One tryptophan sits on a helix of our target, a bacterial GNAT family acetyltransferase, among small side chains and with charged residues nearby. This patch, together with the neighboring strands, is the site for a 92-residue minibinder. Every structure and binding effect we will discuss comes from computation rather than measurement.

Here is the target: MEIRDVTSADIPAAVILWSRVGLTRPWNPPETDLQRALDGPTSTVLGAFDGERGLVGTAMVGHDGHRGWIYYLAVDSGHRSTGLGRQLMAAAETWLRAEGAVKVQLMIRSGNDAVLGFYDHLGYEDSDVQVRSKWLDR

And here is the starting binder: SEYSLEELQEIFFALMQEYRRARASGGTSYEVLQDIYNELQRLYEQLERLLERIRRNRNSEEDEEDEMFIEVIMRMLDKYMDRVAEMMRRAR

Structure prediction before any mutation:
């Protein structure tokens, strides 16, 4: 198992993984976001590569001058309960600390208690805020 | 000296703080940049030695996780060494 930056050649595999784990929607395809994260000076996408199965996990990580953020944490169903999610988070946090970030944030869908437990064990706390959003291209 | 993985991580973060200060100053001398580069290279070599020791004595899942994580840090070091080398070329 190797954790490294995803490259442009890995984009199709990452999109397939994200679709399989329910992180994508047809009206919001992620290829542009993925390429922008790879190209940006303050972001990247980390991938976990199994020698036999190829790309089996991801974490998109970046910072915006204020906070670090993690998006698209994905683990293939065959690698759940192996600690891979924790290892990806550790790599993303190390990346952010190297970049100078002192705090990292992420968003969790309402009602997903199992995911809350996972992040709680990693030391993530409720930020006591609401997320509000607006589409700028509709 | 033989540092633990945790100690080497803290050295890495301290060096990144120095790198960030050098990048932000806009006038950092070639000599200071060379010192930063040499420290990054020394850290890389210490991580290589640690990785070799763990591989020779591999006998647990914890050892396998440490190998993976050491390789993550070493890849980050490669990128930062490249960035500092570029800064050194511009400072000449």
């Amino acid at each position: 198992m190797e954790i490294r930056d995803v490259t442009s050649a890995d984009i199709p595999a990452a999109v397939i993984l994200w679709s399989r784990v329910g992180l994508t929607r047809p009206w919001n395809p992620p290829e542009t976001d993925l390429q922008r994260a790879l190209d940006g000076p303050t972001s990247t996408v980390l991938g976990a590569f199994d020698g036999e199965r190829g790309l089996v996990g991801t974490a998109m990580v970046g910072h915006d001058g204020h906070r670090g953020w993690i998006y698209y944490l994905a683990v293939d169903s065959g690698h759940r309960s192996t600690g891979l999610g924790r290892q990806l988070m550790a790599a993303a946090e190390t990346w952010l600390r190297a970049e100078g970030a002192v705090k990292v944030q992420l968003m969790i869908r309402s009602g997903n208690d199992a995911v809350l437990g996972f992040y709680d064990h990693l030391g993530y706390e409720d930020s006591d805020v609401q997320v509000r959003s607006k589409w700028l291209d509709r | 000296s033989e540092y633990s993985l945790e100690e080497l991580q803290e050295i890495f973060f301290a060096l990144m703080q120095e790198y960030r200060r050098a990048r932000a100053s806009g006038g950092t001398s070639y000599e200071v940049l060379q010192d930063i580069y040499n420290e990054l290279q020394r850290l890389y070599e210490q991580l290589e030695r640690l990785l070799e020791r763990i591989r020779r004595n591999r006998n647990s899942e914890e050892d396998e996780e440490d190998e993976m994580f050491i390789e993550v840090i070493m890849r980050m070091l490669d990128k930062y060494m490249d960035r500092v080398a570029e800064m050194m070329r511009r400072a000449r």

The binder presents its first and third helices. From the first, Phe12, Phe13 and Met16 cover the target's Thr94, Arg97 and Ala98. From the third, Met76 lies against that tryptophan, Trp95, while Met68, Val72 and Arg75 follow the target's N-terminal strand. Mutations always refer to the binder, and we compare each mutant with the parent sequence, the best design up to that point.

## Mutant 1

Bearing E10A and K79R, the binder is predicted to bind less strongly. Alanine cannot keep Glu10's salt bridge to the target's Arg97. The binder also changes pose, so that Arg79 meets target Thr32, whereas Lys79 paired with Asp5.

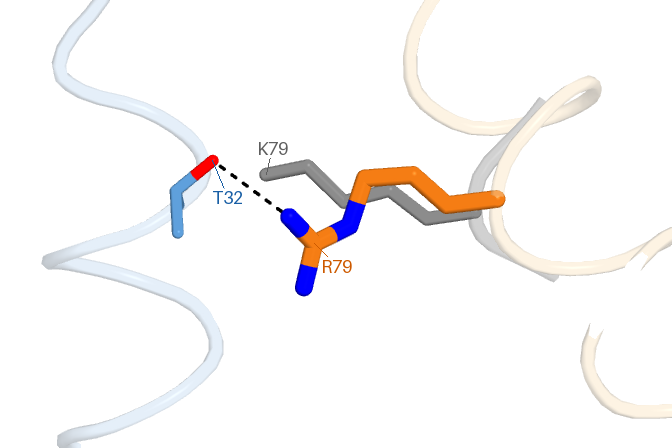
K79R beside target Thr32, with the earlier binder overlaid; in close-ups, old side chains are gray, new ones orange and target residues blue. These views use one predicted model apiece and draw its polar contacts as dashes; the description keeps to bonds found in a majority of the models.

## Mutant 2

For E65K, M68K, M76R and K79Y, the predicted change in binding is a large decrease, and no reliable pose emerges. The acid that paired with target Arg86 turns positive, the packing methionines become charged, and target Asp5 loses its lysine partner. Any of these could be costly.

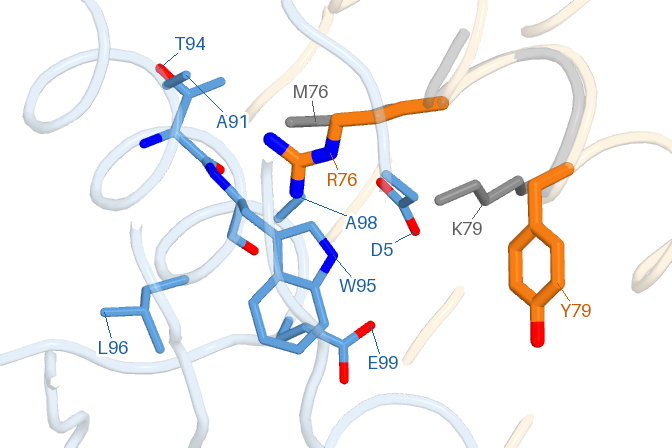
M76R and K79Y overlaid on the parent's pose, near target Asp5, Thr94 and Trp95.

## Mutant 3

Introduced into the parent sequence, F13S and E65W produce a predicted loss in binding. Serine is too small to replace Phe13's ring against target Thr94 and Arg97, and tryptophan cannot form Glu65's salt bridge to Arg86. The binder relocates, with Trp65 against target Ile16, Ser19 and Arg20.

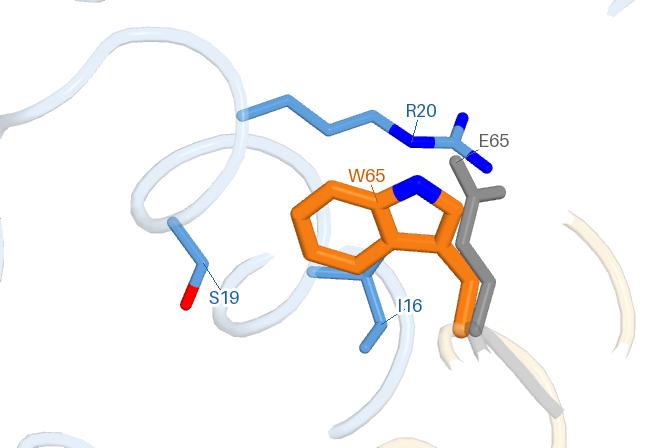
E65W beside target Ile16, Ser19 and Arg20, with the earlier binder overlaid.

## Mutant 4

With R20Y and E65R, the binder is expected to bind far less strongly, and its placement is uncertain. The binder's Arg20 had hydrogen-bonded to the backbone of target Ala98, at the end of the helix, where exposed carbonyls suit arginine. Arg65, meanwhile, would probably repel target Arg86.

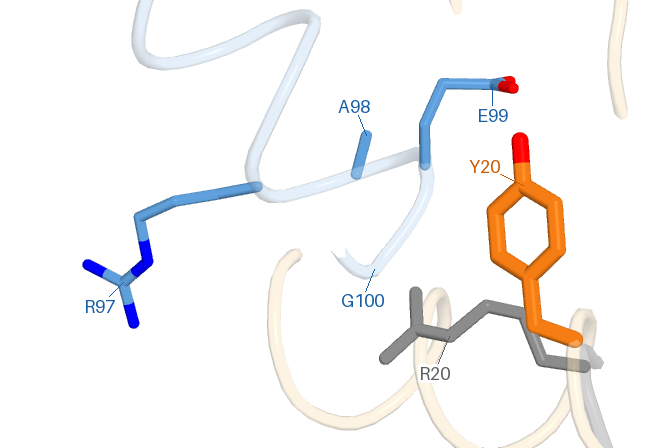
R20Y overlaid on the parent's pose, near target Arg97 through Gly100.

## Mutant 5

M68L and Y80F look conservative, yet predicted binding falls sharply. The pose changes, and Leu68 touches target Ile16 instead of Met1, Ile3 and Gln87. Phenylalanine lacks the hydroxyl that Tyr80 offered target Glu99, which may matter, though we cannot separate the two mutations.

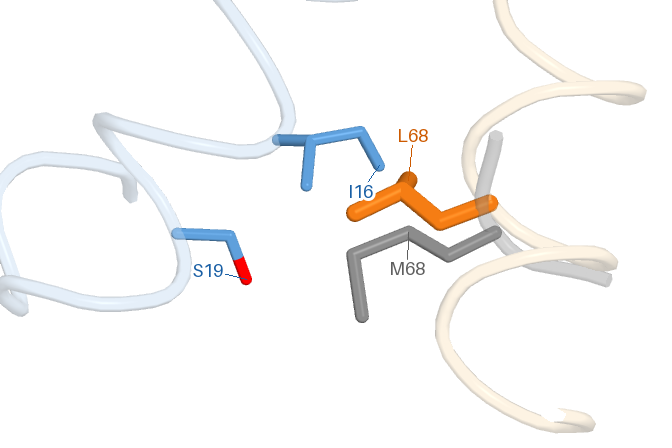
M68L near target Ile16 and Ser19, with the earlier binder overlaid.

## Mutant 6

Putting F69I and R75H into the parent sequence produces essentially no net change in predicted binding. Ile69 keeps target Ala90 but lets go of Thr94. His75 trades arginine's salt bridge with target Glu2 for a hydrogen bond and stays against Arg4, so that salt bridge seems dispensable.

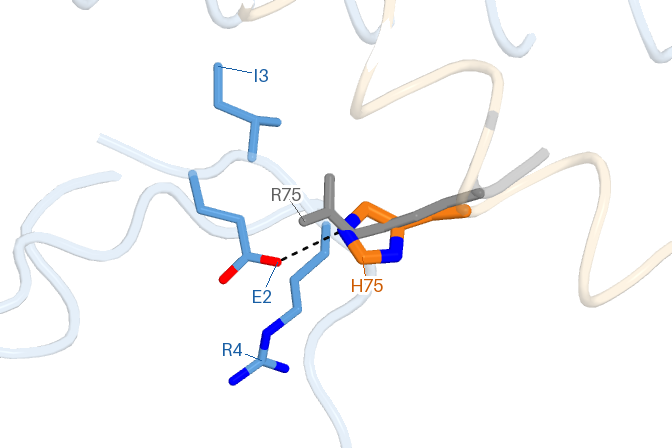
R75H beside target Glu2, Ile3 and Arg4.

## Mutant 7

Carrying I73K and Y80D, the binder is predicted to bind much more weakly, with no dependable pose. Ile73 only grazed target Thr94, but a charge here may disturb the binder's own packing. Asp80 would put an acid beside target Glu99, in place of tyrosine's hydrogen bond.

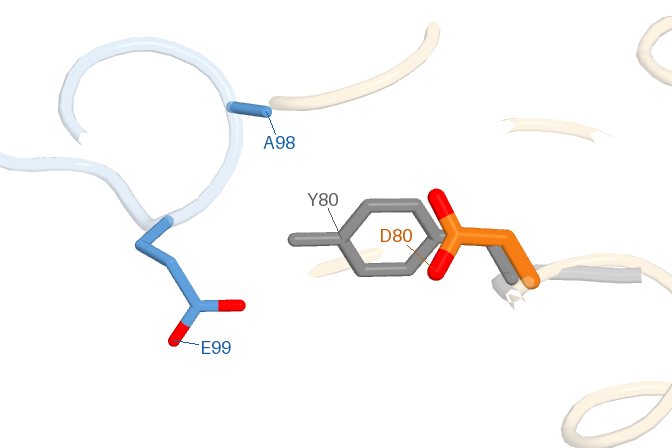
Y80D overlaid on the parent's pose, near target Ala98 and Glu99.

## Mutant 8

For E61P and F69L, the computed change in binding is an increase. Position 61 has no lasting target contact before or after. Leu69 keeps target Thr94 and gives up Ala90, while the binder's Phe13 gains Ala98 and its Val72 gains Ala91. Perhaps the smaller side chain lets the helices settle differently, but the proline could also contribute. Both mutations join the parent sequence.

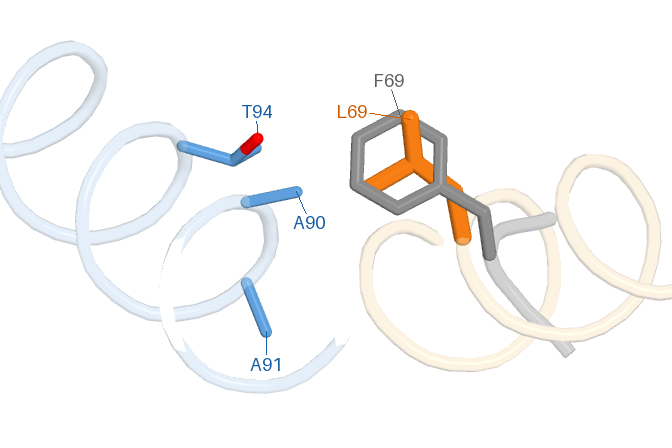
F69L beside target Ala90, Ala91 and Thr94.

## Mutant 9

Added to this new parent sequence, E10D, E65D, V72T and M76A produce a large predicted loss. Asp65 pairs with target Arg86 and Gln87, but the shorter Asp10 no longer holds Arg97. Thr72 loses target Ile3, and Ala76 leaves Thr94 and Trp95. Polar contacts at one edge apparently cannot make up for these losses.

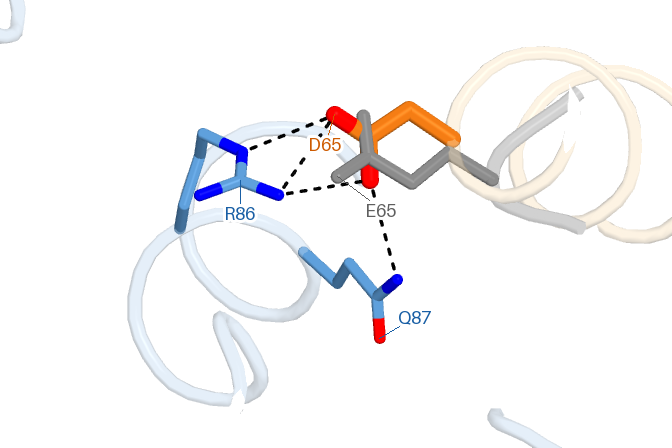
E65D beside target Arg86 and Gln87.

## Mutant 10

Bearing E10Q, M16H, R75E and Y80M, the binder is predicted to bind far less strongly and has no convincing pose. Glu75 would face the target's acidic Glu2 and Asp5. The other mutations remove the charge that paired with Arg97, the hydroxyl that met Glu99, and a nonpolar side chain over Ala98.

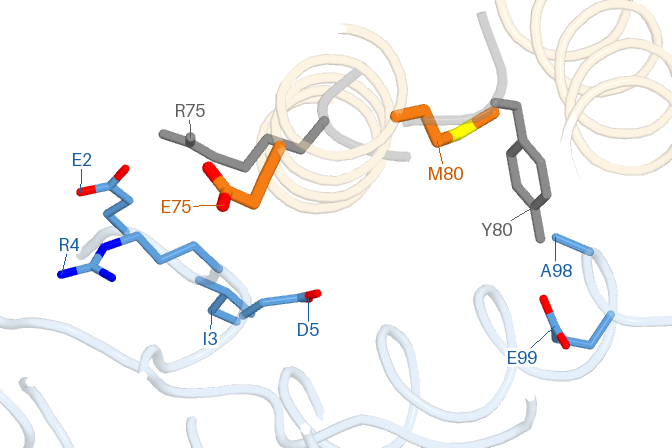
R75E and Y80M overlaid on the parent's pose, near target Glu2, Asp5 and Glu99.

## Mutant 11

With F13L and V72A, the expected change in binding is a decrease. Leu13 retains target Arg97 but loses Thr94 and Ala98, and Ala72 retains Ile3 but loses Ala91. Both side chains remain nonpolar, which suggests that covering these small target residues also takes enough bulk.

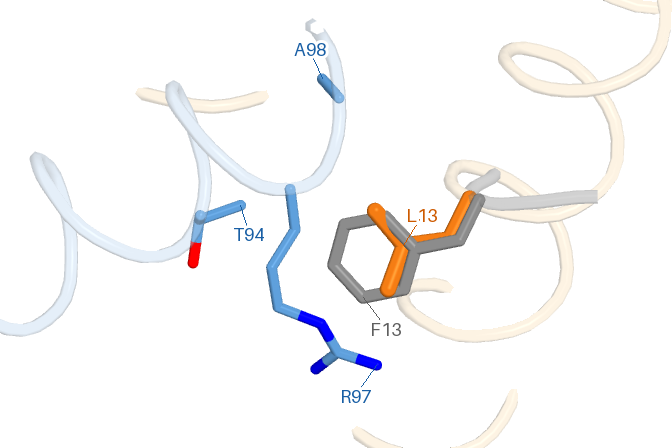
F13L near target Thr94, Arg97 and Ala98.

## Mutant 12

In the parent sequence, E10D, M68D, L69Y and R75Y produce a loss in modelled binding. New hydrogen bonds do form: Asp68 to target Gln87, Tyr69 to Thr94, and Tyr75 to Asp5. But Asp10 gives up Arg97, and position 68 no longer covers Met1 and Ile3, which probably outweighs them.

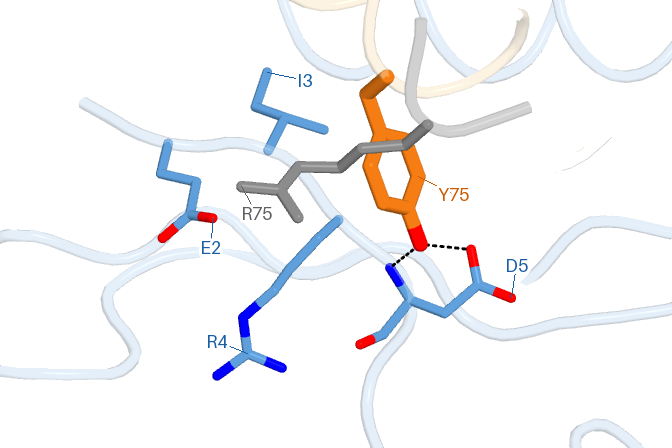
R75Y beside the target strand from Glu2 to Asp5.

## Mutant 13

Carrying E71L and M76F, the binder is predicted to bind with about the same strength. Position 71 stays clear of the target. Phe76 keeps methionine's contacts with target Thr94 and Trp95 and extends to Leu46, while Leu69 slips off Thr94. The ring fits, but we keep the existing parent sequence.

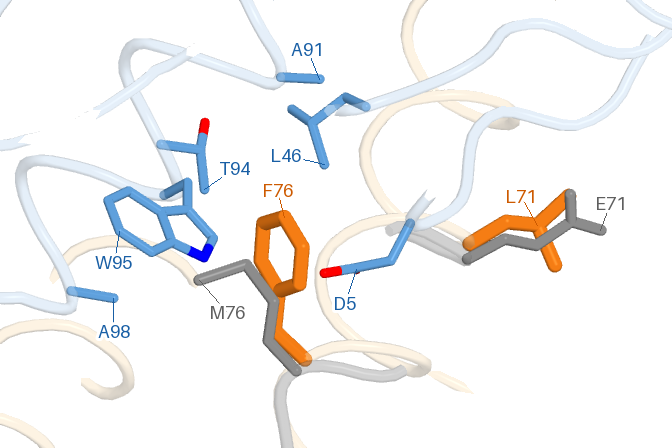
M76F and E71L, with target residues including Leu46, Thr94 and Trp95.

## Mutant 14

For E10D, F12S, V72L and R75N, predicted binding drops steeply, and we have no trustworthy pose to read. Serine removes the ring that lay on target Ala98, and leucine may crowd Ile3 and Ala91. The shorter residues at 10 and 75 may fall short of Arg97 and Glu2.

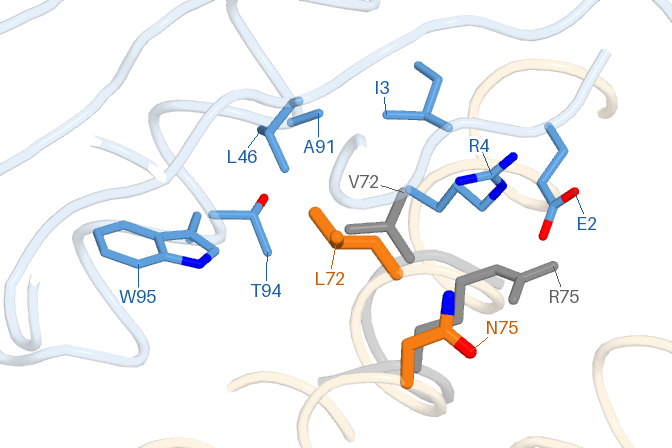
V72L and R75N, with target residues including Glu2, Ile3 and Ala91.

## Mutant 15

Introduced together, F13L, V72A, R75Y and Y80F produce a large predicted loss and leave the pose unresolved. The first two already weakened the prediction as a pair. Now the partners of target Glu2 and Glu99 change as well, plausibly compounding the thinner packing.

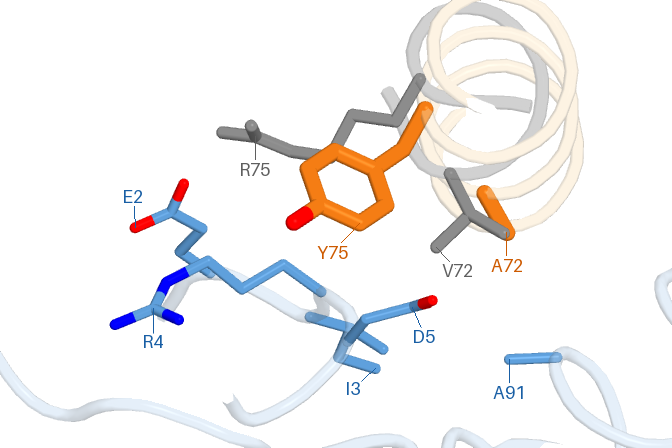
R75Y and V72A, with target Glu2 through Asp5 and Ala91.

## Mutant 16

With R20I and R75M, the binder is expected to bind much less strongly. Ile20 loses the hydrogen bond to target Ala98's backbone and only skims the end of that helix. Met75 rests on target Arg4 and Asp5 without the salt bridge to Glu2. Both spots seem to prefer a hydrogen-bond donor.

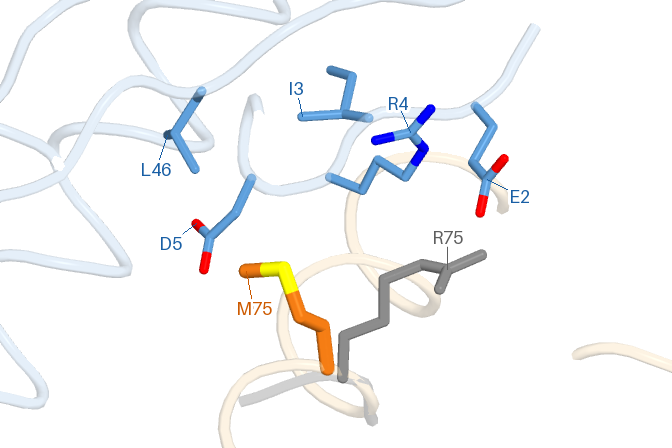
R75M beside target Glu2 through Asp5, with Leu46.

## Mutant 17

For E10D, F13Y, R20Q and R75V, the computed change is a large decrease, without a credible pose. Tyr13 would add a hydroxyl to the packing around target Thr94 and Ala98, while the side chains that reached Arg97, Ala98's backbone and Glu2 all shorten. We cannot assign the loss to any one mutation.

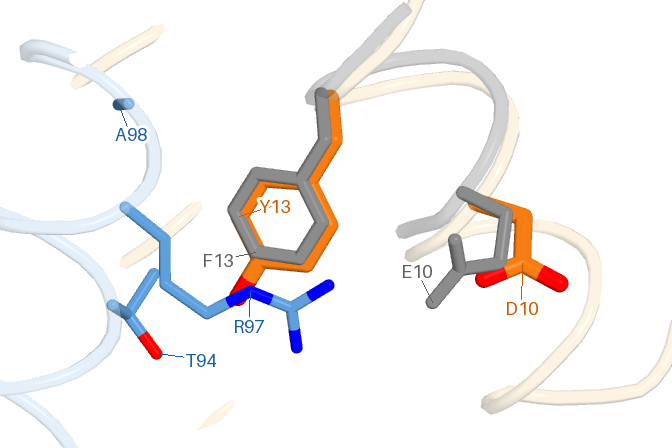
F13Y and E10D, with target Thr94, Arg97 and Ala98.

## Mutant 18

Introduced into the parent sequence, M16A, M68L, R75H and M76F produce a predicted gain in binding. Ala16 still touches target Ala98, and Leu68 adds Glu2 to methionine's contacts. His75 leaves Glu2 and hydrogen-bonds to both the backbone and side chain of Asp5. Phe76 again reaches Leu46 beside Trp95.

Except for M16A, we have seen these mutations in mutants that brought no improvement, so their company seems to matter. All four are carried forward.

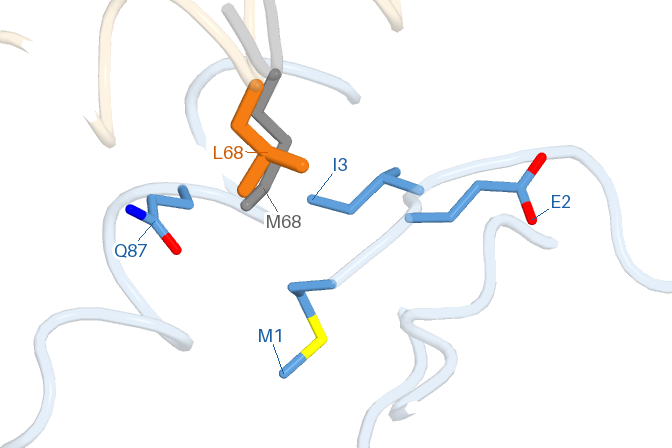
M68L beside target Met1, Glu2, Ile3 and Gln87.

## What this target wants

Mutant 18 is the best design overall. It carries M16A, E61P, M68L, F69L, R75H and M76F, has a confidently modelled interface, and is predicted to bind better than the starting binder.

Its sequence is: SEYSLEELQEIFFALAQEYRRARASGGTSYEVLQDIYNELQRLYEQLERLLERIRRNRNSPEDEEDELLIEVIMHFLDKYMDRVAEMMRRAR

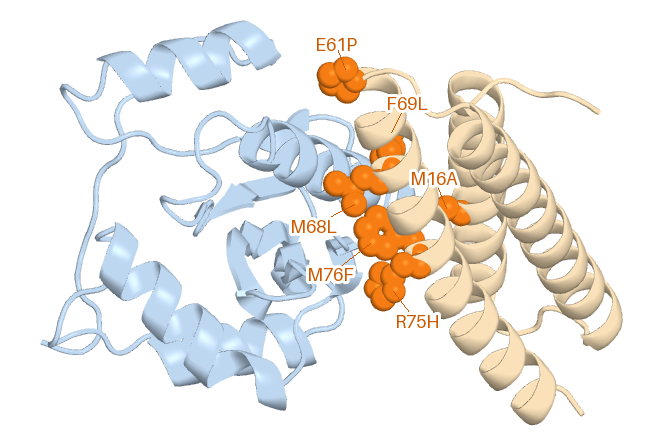
The final complex, with the target pale blue, the binder pale orange, and side chains that differ from the start as orange spheres.

The predictions favor a nonpolar center. On the binder, that means phenylalanines at 12 and 13 over target Thr94 and Ala98, valine at 72 against Ile3 and Ala91, leucine or methionine at 68 by Met1 and Ile3, and phenylalanine or methionine at 76 against Trp95. Positions 16 and 69 can accommodate smaller nonpolar residues than they started with.

Around that center, the predictions favor well-matched polar side chains: Glu10 long enough to reach target Arg97, Glu65 opposite Arg86, Lys79 opposite Asp5, and Tyr80 and Arg83 at Glu99. They also favor the binder's Arg20 at the backbone of Ala98, and histidine or arginine at 75 along the N-terminal strand.

They disfavor charging the center, shrinking positions 12, 13 or 72, placing like charges face to face, and removing Tyr80's hydroxyl. Because every mutant combines mutations, these preferences remain inferences about individual positions.